# Designing a minibinder against succinate dehydrogenase assembly factor 2

The target is succinate dehydrogenase assembly factor 2 from Alphaproteobacteria, a small protein that helps attach the flavin cofactor to succinate dehydrogenase. The site is a largely helical surface with aliphatic, aromatic and charged side chains, bordered by a loop near the C-terminus.

Target sequence: MAEDLSRVQRLKYRAWRRGMRECDLVLGAFADVRLVGMSDAELDAFEALMEAPDDQLWTWILGTVEPDPEFAGPMLDQVIAFGREDLS

Starting binder, 91 residues: SEKRAIVERLMERIIDVLEDYGERNPDLDPKDVARIVRFMASVYKRFREKGSFPDDTIKTVKELAKEVAGSPELRLFLNLFLPTLKFAKQQ

Predicted starting complex, target first:
């Protein structure tokens, strides 16, 4: 089995219910589109990323502030790229 | 279908959050916000009615994003619309 569909659904639910509407949208949309295809290790990384404070996460997504090293990595890079897809 | 429902929800949510964000952020040009919302709403309406959108929709998103290049926020909302459209085209 490639992934746990129950876990994916729980992560989608959590992503949409963070509290800051902008972050709910970005992480929720990312989760809806991308999580189904992820490995357990990638899902672990996404779950860890969801611990980031919303107000800081938003600044990293916009690119106005450099990400906190604690949360920097391939998963955050994917979320950022999701919000900047193909516009360069 | 499940994918169609996901896409409809995403389109609706992007529009709603953009409208709310524009109201909270006076630095964003309200004419740009209104133009982007109107475009997204027309695509959303077409998708709800027909399950599809015009062939040039993705190109239009990219063109609008270039026009608001000075606003990372407006570019972000347009960029979120882009993966939603791409997801809809995956069968």
């Amino acid at each position: 089995m490639a992934e746990d569909l129950s876990r994916v659904q729980r992560l989608k639910y959590r992503a949409w219910r963070r509290g800051m509407r902008e972050c709910d949208l970005v992480l929720g949309a990312f989760a809806d589109v991308r999580l189904v295809g992820m490995s357990d290790a990638e899902l672990d990384a996404f779950e860890a990323l969801m611990e980031a404070p919303d107000d800081q996460l938003w600044t990293w997504i916009l690119g106005t502030v450099e990400p906190d090293p604690e949360f920097a990595g391939p998963m955050l890079d994917q979320v950022i790229a999701f919000g900047r897809e193909d516009l360069s | 279908s499940e994918k169609r429902a996901i896409v409809e929800r995403l389109m609706e949510r992007i529009i709603d959050v953009l409208e709310d964000y524009g109201e909270r952020n006076p630095d964003l040009d309200p004419k740009d916000v209104a133009r982007i919302v109107r475009f997204m709403a027309s695509v959303y309406k077409r998708f709800r009615e027909k399950g599809s959108f015009p062939d040039d929709t993705i190109k239009t998103v990219k063109e609008l994003a270039k026009e608001v290049a000075g606003s990372p926020e407006l570019r972000l909302f347009l960029n979120l619309f882009l993966p939603t459209l791409k997801f809809a085209k995956q069968q």

All structures and outcomes here are computed, and none has been checked by experiment. Each variant is built on the incumbent, the best design so far, and compared with it.

Binder helix 1 runs past the target's Trp16, Arg21, Glu22, Leu25 and Asp32. Helix 4 crosses the target's Trp58, Ile61 and Phe82 and, along with helix 3, meets the target loop from Arg84 to Leu87.

## Helix 4 and its neighbours

The first variant, R9M/N79Y, leaves predicted affinity about the same, and the starting design stays. On helix 1, Met9 trades arginine's salt bridge with target Asp32 for packing against target Trp16. On helix 4, Tyr79 still lies against the target's Gly83 and Arg84, but loses asparagine's hydrogen bond to the Gly83 backbone and touches Glu85 instead of Leu87. The gains and losses may offset each other.

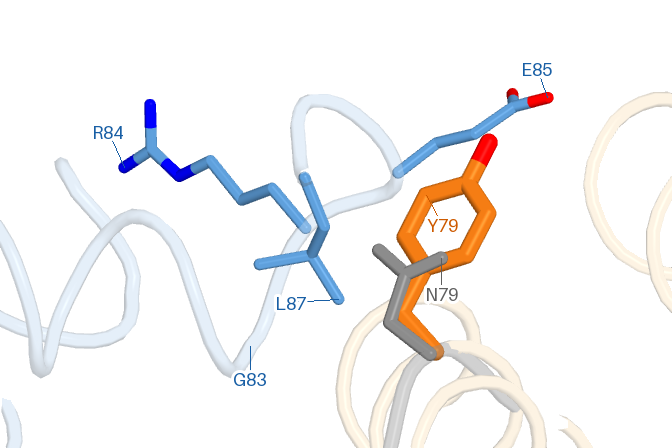
N79Y beside target Gly83, Arg84, Glu85 and Leu87, with the old side chain gray, the new one orange and target residues blue. The close-ups each come from a single predicted structure, whose polar contacts are dashed; a bond that most other predictions lack is treated as absent in the text.

With L80Q, predicted affinity decreases sharply. Binder Leu80 sits against the target's Leu25, Val26 and Phe82; glutamine keeps the first two but loses the aromatic ring, and binder Asn79 loses its backbone hydrogen bond. A polar amide is probably costly in such a greasy patch, where it finds little to replace the water it sheds.

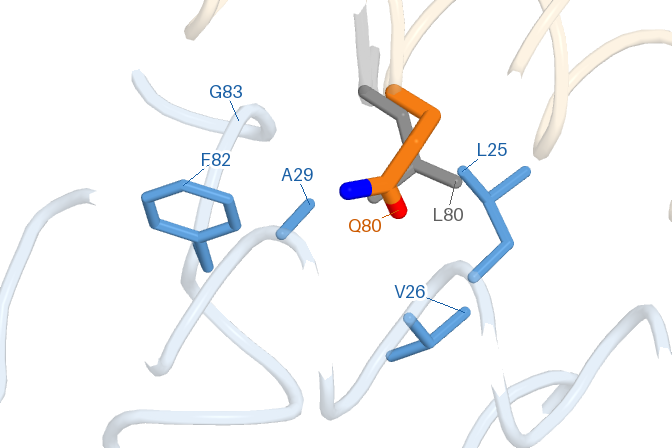
L80Q with target Leu25, Val26, Ala29 and Phe82.

L82K makes no appreciable difference to the score and is not kept. Binder Leu82 only grazes the target's Asp86 and Leu87, whereas lysine rests on both and hydrogen-bonds to the Asp86 backbone. Tethering a flexible side chain at the rim may cost about as much as the new contacts return.

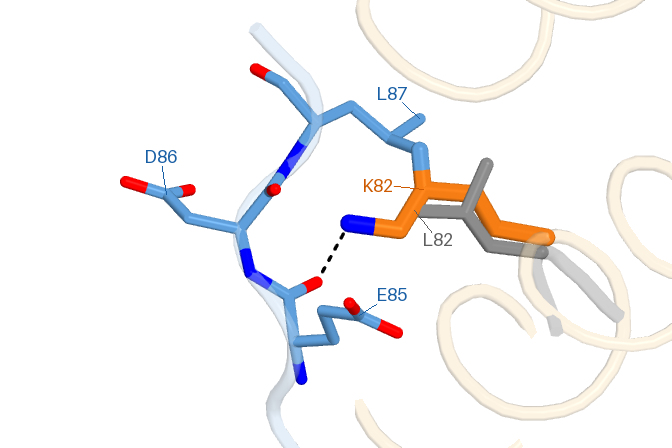
L82K next to target Glu85, Asp86 and Leu87.

The modelled interface deteriorates badly under R24E/L76W. Reversing the charge at binder position 24 moves its salt bridge from target Glu22 to target Arg21, which loses its pairing with binder Asp16. Trp76 keeps leucine's contacts with the target's Trp58, Ile61 and Gly83, leaves Leu62 and reaches Leu25 and Val26. Binder Tyr21 also loses its hydrogen bond to target Trp58. Crowding by the indole is plausible, but so is damage from the rearranged charges.

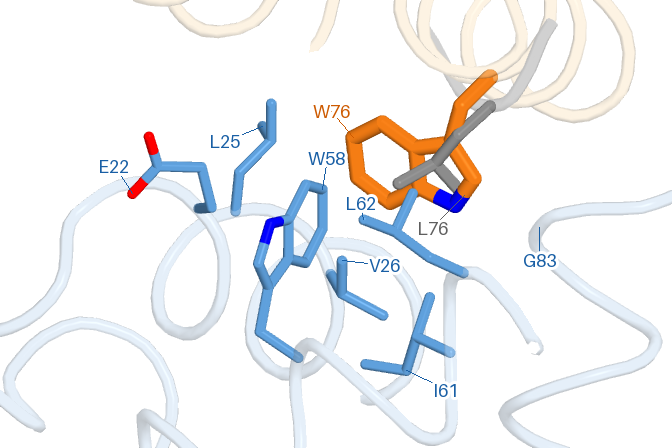
L76W among target Leu25, Val26, Trp58, Ile61 and Leu62.

## The target's C-terminal loop

V61I increases predicted affinity and becomes the incumbent. Val61, on binder helix 3, has no persistent contact with the target, but isoleucine reaches target Leu87. The extra carbon probably helps cover that hydrophobic side chain while preserving valine's branched shape.

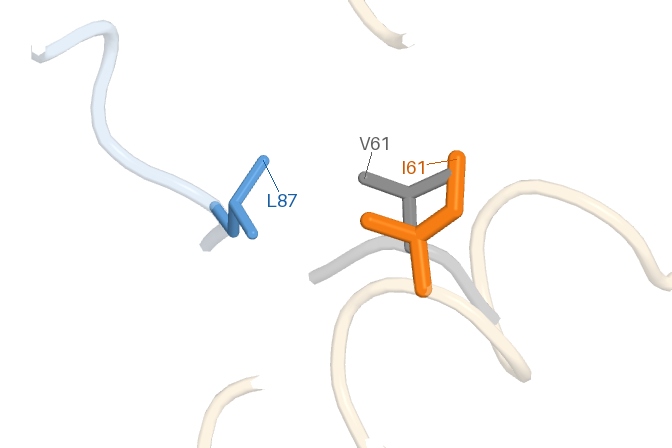
V61I and target Leu87.

Next comes D16E/P83I, which is superior by the score, and both swaps are carried forward. Binder Glu16 only brushes target Arg21 in this model, as aspartate did, and Ile83 lies against target Phe82, as proline did. The differences are nearby: binder Asn79 gains a hydrogen bond to the target's Phe82 backbone and binder Lys86 a salt bridge with target Asp86, while a few packing contacts lapse. Removing proline may let helix 4 settle differently, though neither swap is tested alone.

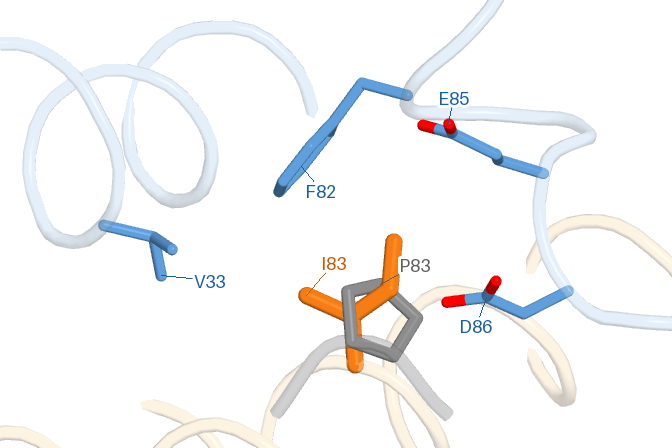
P83I with target Val33, Phe82, Glu85 and Asp86.

For R13L/N79D, predicted affinity is far lower. Binder Leu13 still touches target Trp16, as arginine did. Asp79 keeps its packing on the loop but exchanges hydrogen bonds to the target's Phe82 and Gly83 backbone for one to the Arg84 backbone. Unlike asparagine, aspartate cannot donate to carbonyls, and it brings negative charge near target Glu85 and Asp86. That could explain the drop, as could the loss of Arg13.

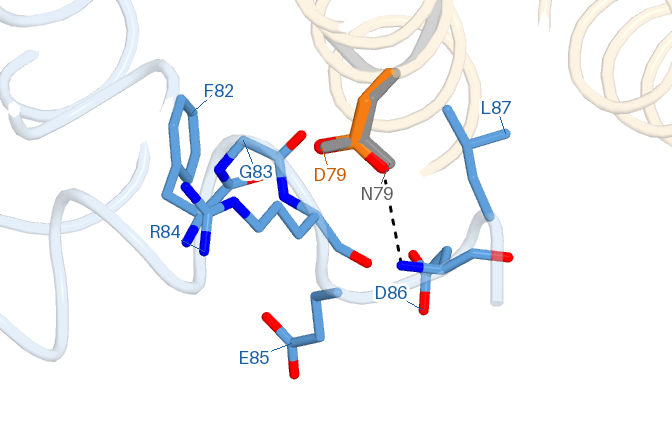
N79D against the target stretch from Phe82 to Leu87.

V17L/N79T is inferior by the score. On helix 1, Leu17 meets the same target residues as valine: Arg21, Glu22 and Leu25. Thr79 makes neither of asparagine's backbone hydrogen bonds, and the bridge from binder Lys86 to target Asp86 disappears, despite some new packing along the loop. Threonine may be too short for the job, although the bulkier Leu17 could share the blame.

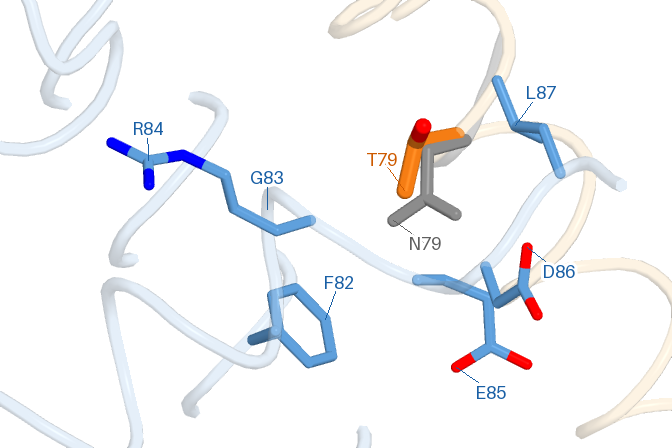
N79T beside target Phe82, Gly83, Arg84 and Glu85.

With E73P, predicted affinity is essentially unchanged, so Glu73 stays. Both side chains touch target Leu62, and proline is often tolerated near the start of a helix, as here in helix 4. Binder Tyr21 loses its hydrogen bond to target Trp58 without evident penalty.

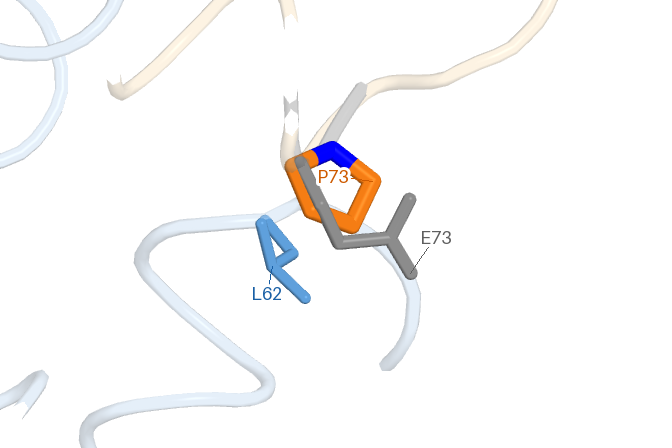
E73P and target Leu62.

The modelled interface improves with L82I/I83N, which becomes the incumbent. Binder Ile82 adds target Leu87 to leucine's contact with Asp86. Asn83 keeps the packing on target Phe82 and adds hydrogen bonds to its backbone and to target Glu85. Binder Arg75 now bonds to the target's Leu87 backbone and binder Lys62 regains that side chain, although Asn79 gives up its bond to target Gly83. The pair appears to hold the loop through both polar and hydrophobic contacts.

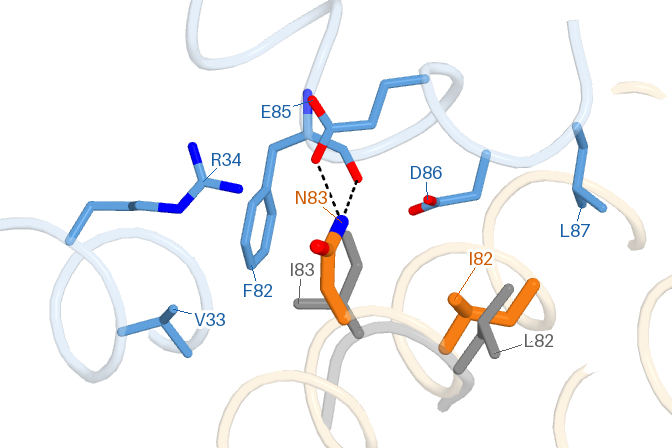
I83N and L82I with target Phe82, Glu85, Asp86 and Leu87.

## The helical face and its edges

E16Y/Y21M leaves the score about level and is not adopted. In the incumbent, binder Glu16 forms a salt bridge with target Arg21; tyrosine substitutes a hydrogen bond. Binder Met21 retains the packing on target Glu22 and Trp58 without the hydroxyl's bond to Trp58, suggesting again that this bond is dispensable.

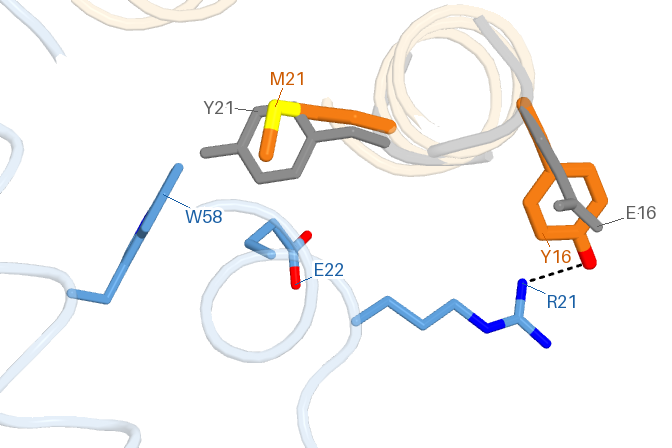
Y21M and E16Y with target Arg21, Glu22 and Trp58.

Predicted affinity decreases with E73Q/F87Y. Binder Gln73 still touches target Leu62, and Tyr87 still touches target Val33. The losses fall on binder Asn79, which lets go of target Asp86 and the Leu87 backbone. The swapped residues' own contacts do not explain this result.

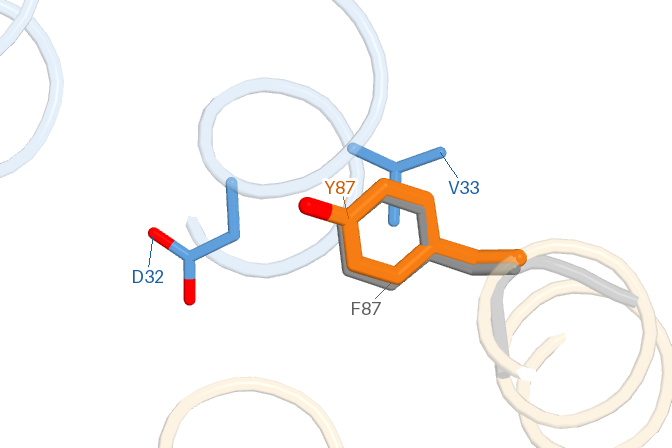
F87Y near target Asp32 and Val33.

E73M is far inferior by the score. Methionine keeps glutamate's contact with target Leu62 and extends to target Trp58, while binder Tyr21 loses its packing on that ring. Binder Arg75 and Asn79 lose backbone bonds to target Leu87 and Phe82 respectively, though Asn79 regains Gly83. Since proline was tolerated, losing the charge is an unlikely explanation; methionine may instead intrude and unsettle its neighbours.

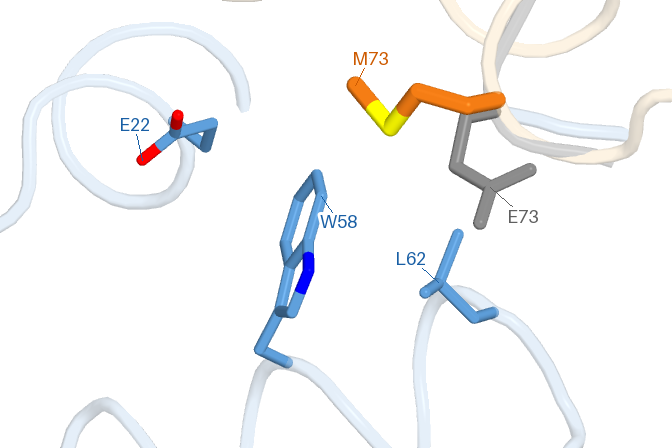
E73M with target Glu22, Trp58 and Leu62.

For R13M/F87A, predicted affinity is lower. Binder Met13 preserves arginine's contact with target Trp16, but Ala87 hardly reaches target Val33, which phenylalanine covered. Binder Ile6 and Leu76 also lose target Asp32 and Val26 respectively. Uncovering the valine is a plausible cost, though it cannot be separated from removing the arginine.

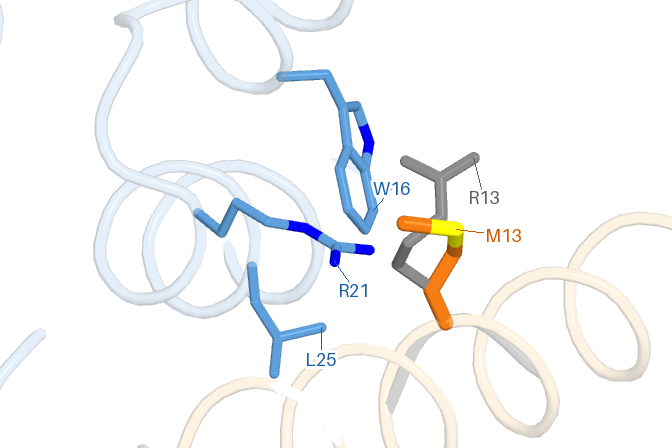
R13M with target Trp16, Arg21 and Leu25.

L10M/L76F makes the modelled interface deteriorate markedly. Binder Met10 keeps target Ala29 but leaves Trp16 and Asp32 for Val33, and binder Arg9 ends up near the like-charged target Arg17. Phe76 has the same partners as leucine, yet binder Arg75 and Asn79 each lose a backbone bond to the target. As with tryptophan, a ring at 76 may be too bulky, but again a second swap clouds the reading.

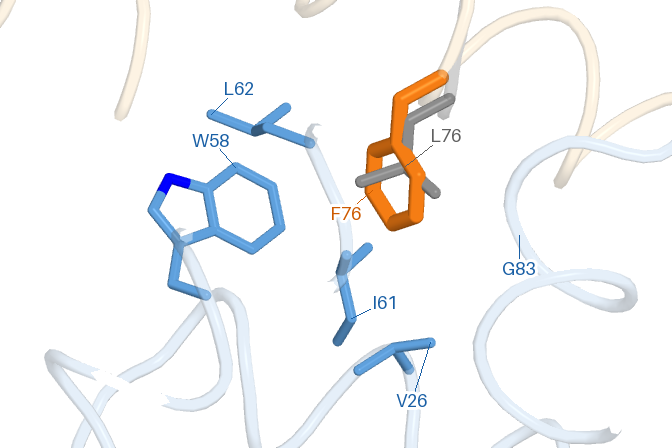
L76F among target Val26, Trp58, Ile61 and Gly83.

With I6W/N83Y, predicted affinity holds steady, and the incumbent stays. Binder Trp6 adds a hydrogen bond to isoleucine's contact with target Asp32 and reaches Val33, but binder Arg9 and Leu10 lose Asp32. Tyr83 gives up asparagine's hydrogen bonds and lies against target Val33, Phe82 and Asp86. Broader packing may compensate for the lost polar contacts.

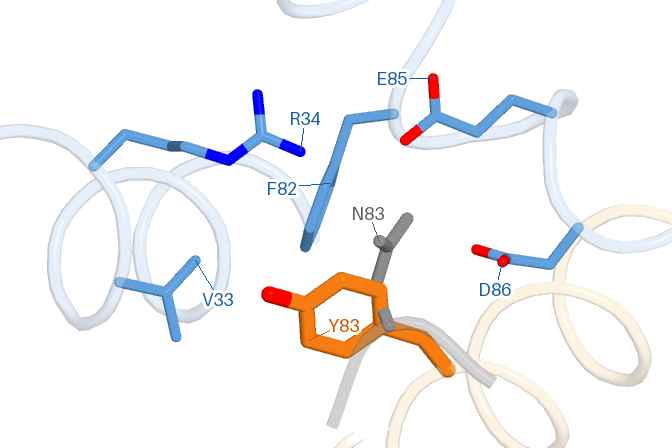
N83Y with target Val33, Phe82, Glu85 and Asp86.

R13F/A65V lowers predicted affinity. Binder Phe13 keeps target Trp16 and adds Leu25. On helix 3, Val65 loses alanine's contact with target Leu87 and merely skims Glu85, while binder Lys62 loses Leu87 and Arg75 its bond to that residue's backbone. A branched side chain may push the loop away, though the missing Arg13 could also matter.

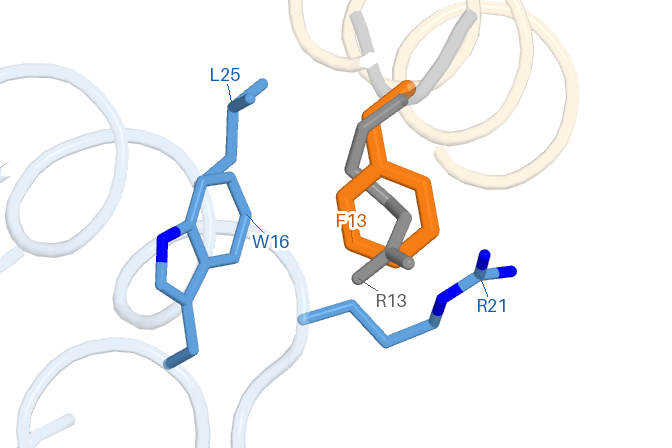
R13F with target Trp16, Arg21 and Leu25.

## The interface as a whole

The best design carries D16E/V61I/L82I/P83N. It is far superior to the start by the score, and its interface is predicted with confidence. Ile61's contact with target Leu87 is not a steady feature of the final model, so the explanation for that gain remains tentative.

Final binder: SEKRAIVERLMERIIEVLEDYGERNPDLDPKDVARIVRFMASVYKRFREKGSFPDDTIKTIKELAKEVAGSPELRLFLNLFINTLKFAKQQ

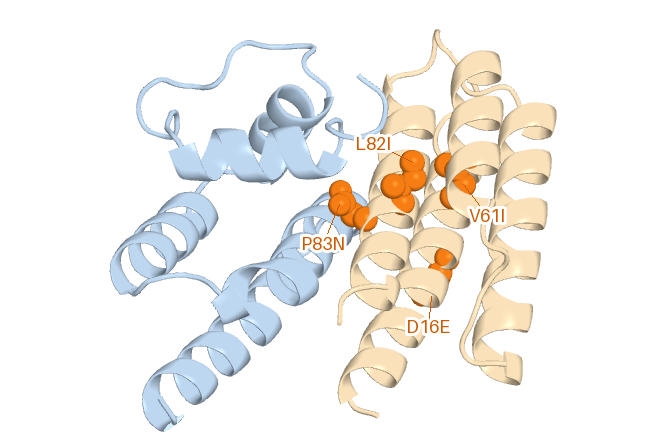
The final complex, with the target pale blue, the binder pale orange and side chains that differ from the start as orange spheres.

The predictions favor a leucine-sized hydrophobic centre: binder Leu80 on target Leu25 and Phe82, and Leu76 on target Val26, Trp58 and Ile61, flanked by binder Leu10, Val17 and Phe87. Along helix 1, they are consistent with complementary charges, with binder Glu16 and Asp20 facing target Arg21, and Arg24 facing target Glu22. Binder Arg13 on target Trp16 is worth keeping, since every variant replacing it scores lower, although always with a second swap.

The modelled gains gather around the target's C-terminal loop. It appears to suit neutral amides at binder positions 79 and 83 that can bond to its backbone, though variants with tyrosine at either hold level. Around target Leu87, the predictions favor isoleucine at binder 61 and 82, with a small residue at 65. The clearest swaps to avoid are glutamine at binder 80 and methionine at 73. Paired swaps also argue, less firmly, against aromatics at 76, aspartate or threonine at 79, and alanine or tyrosine at 87.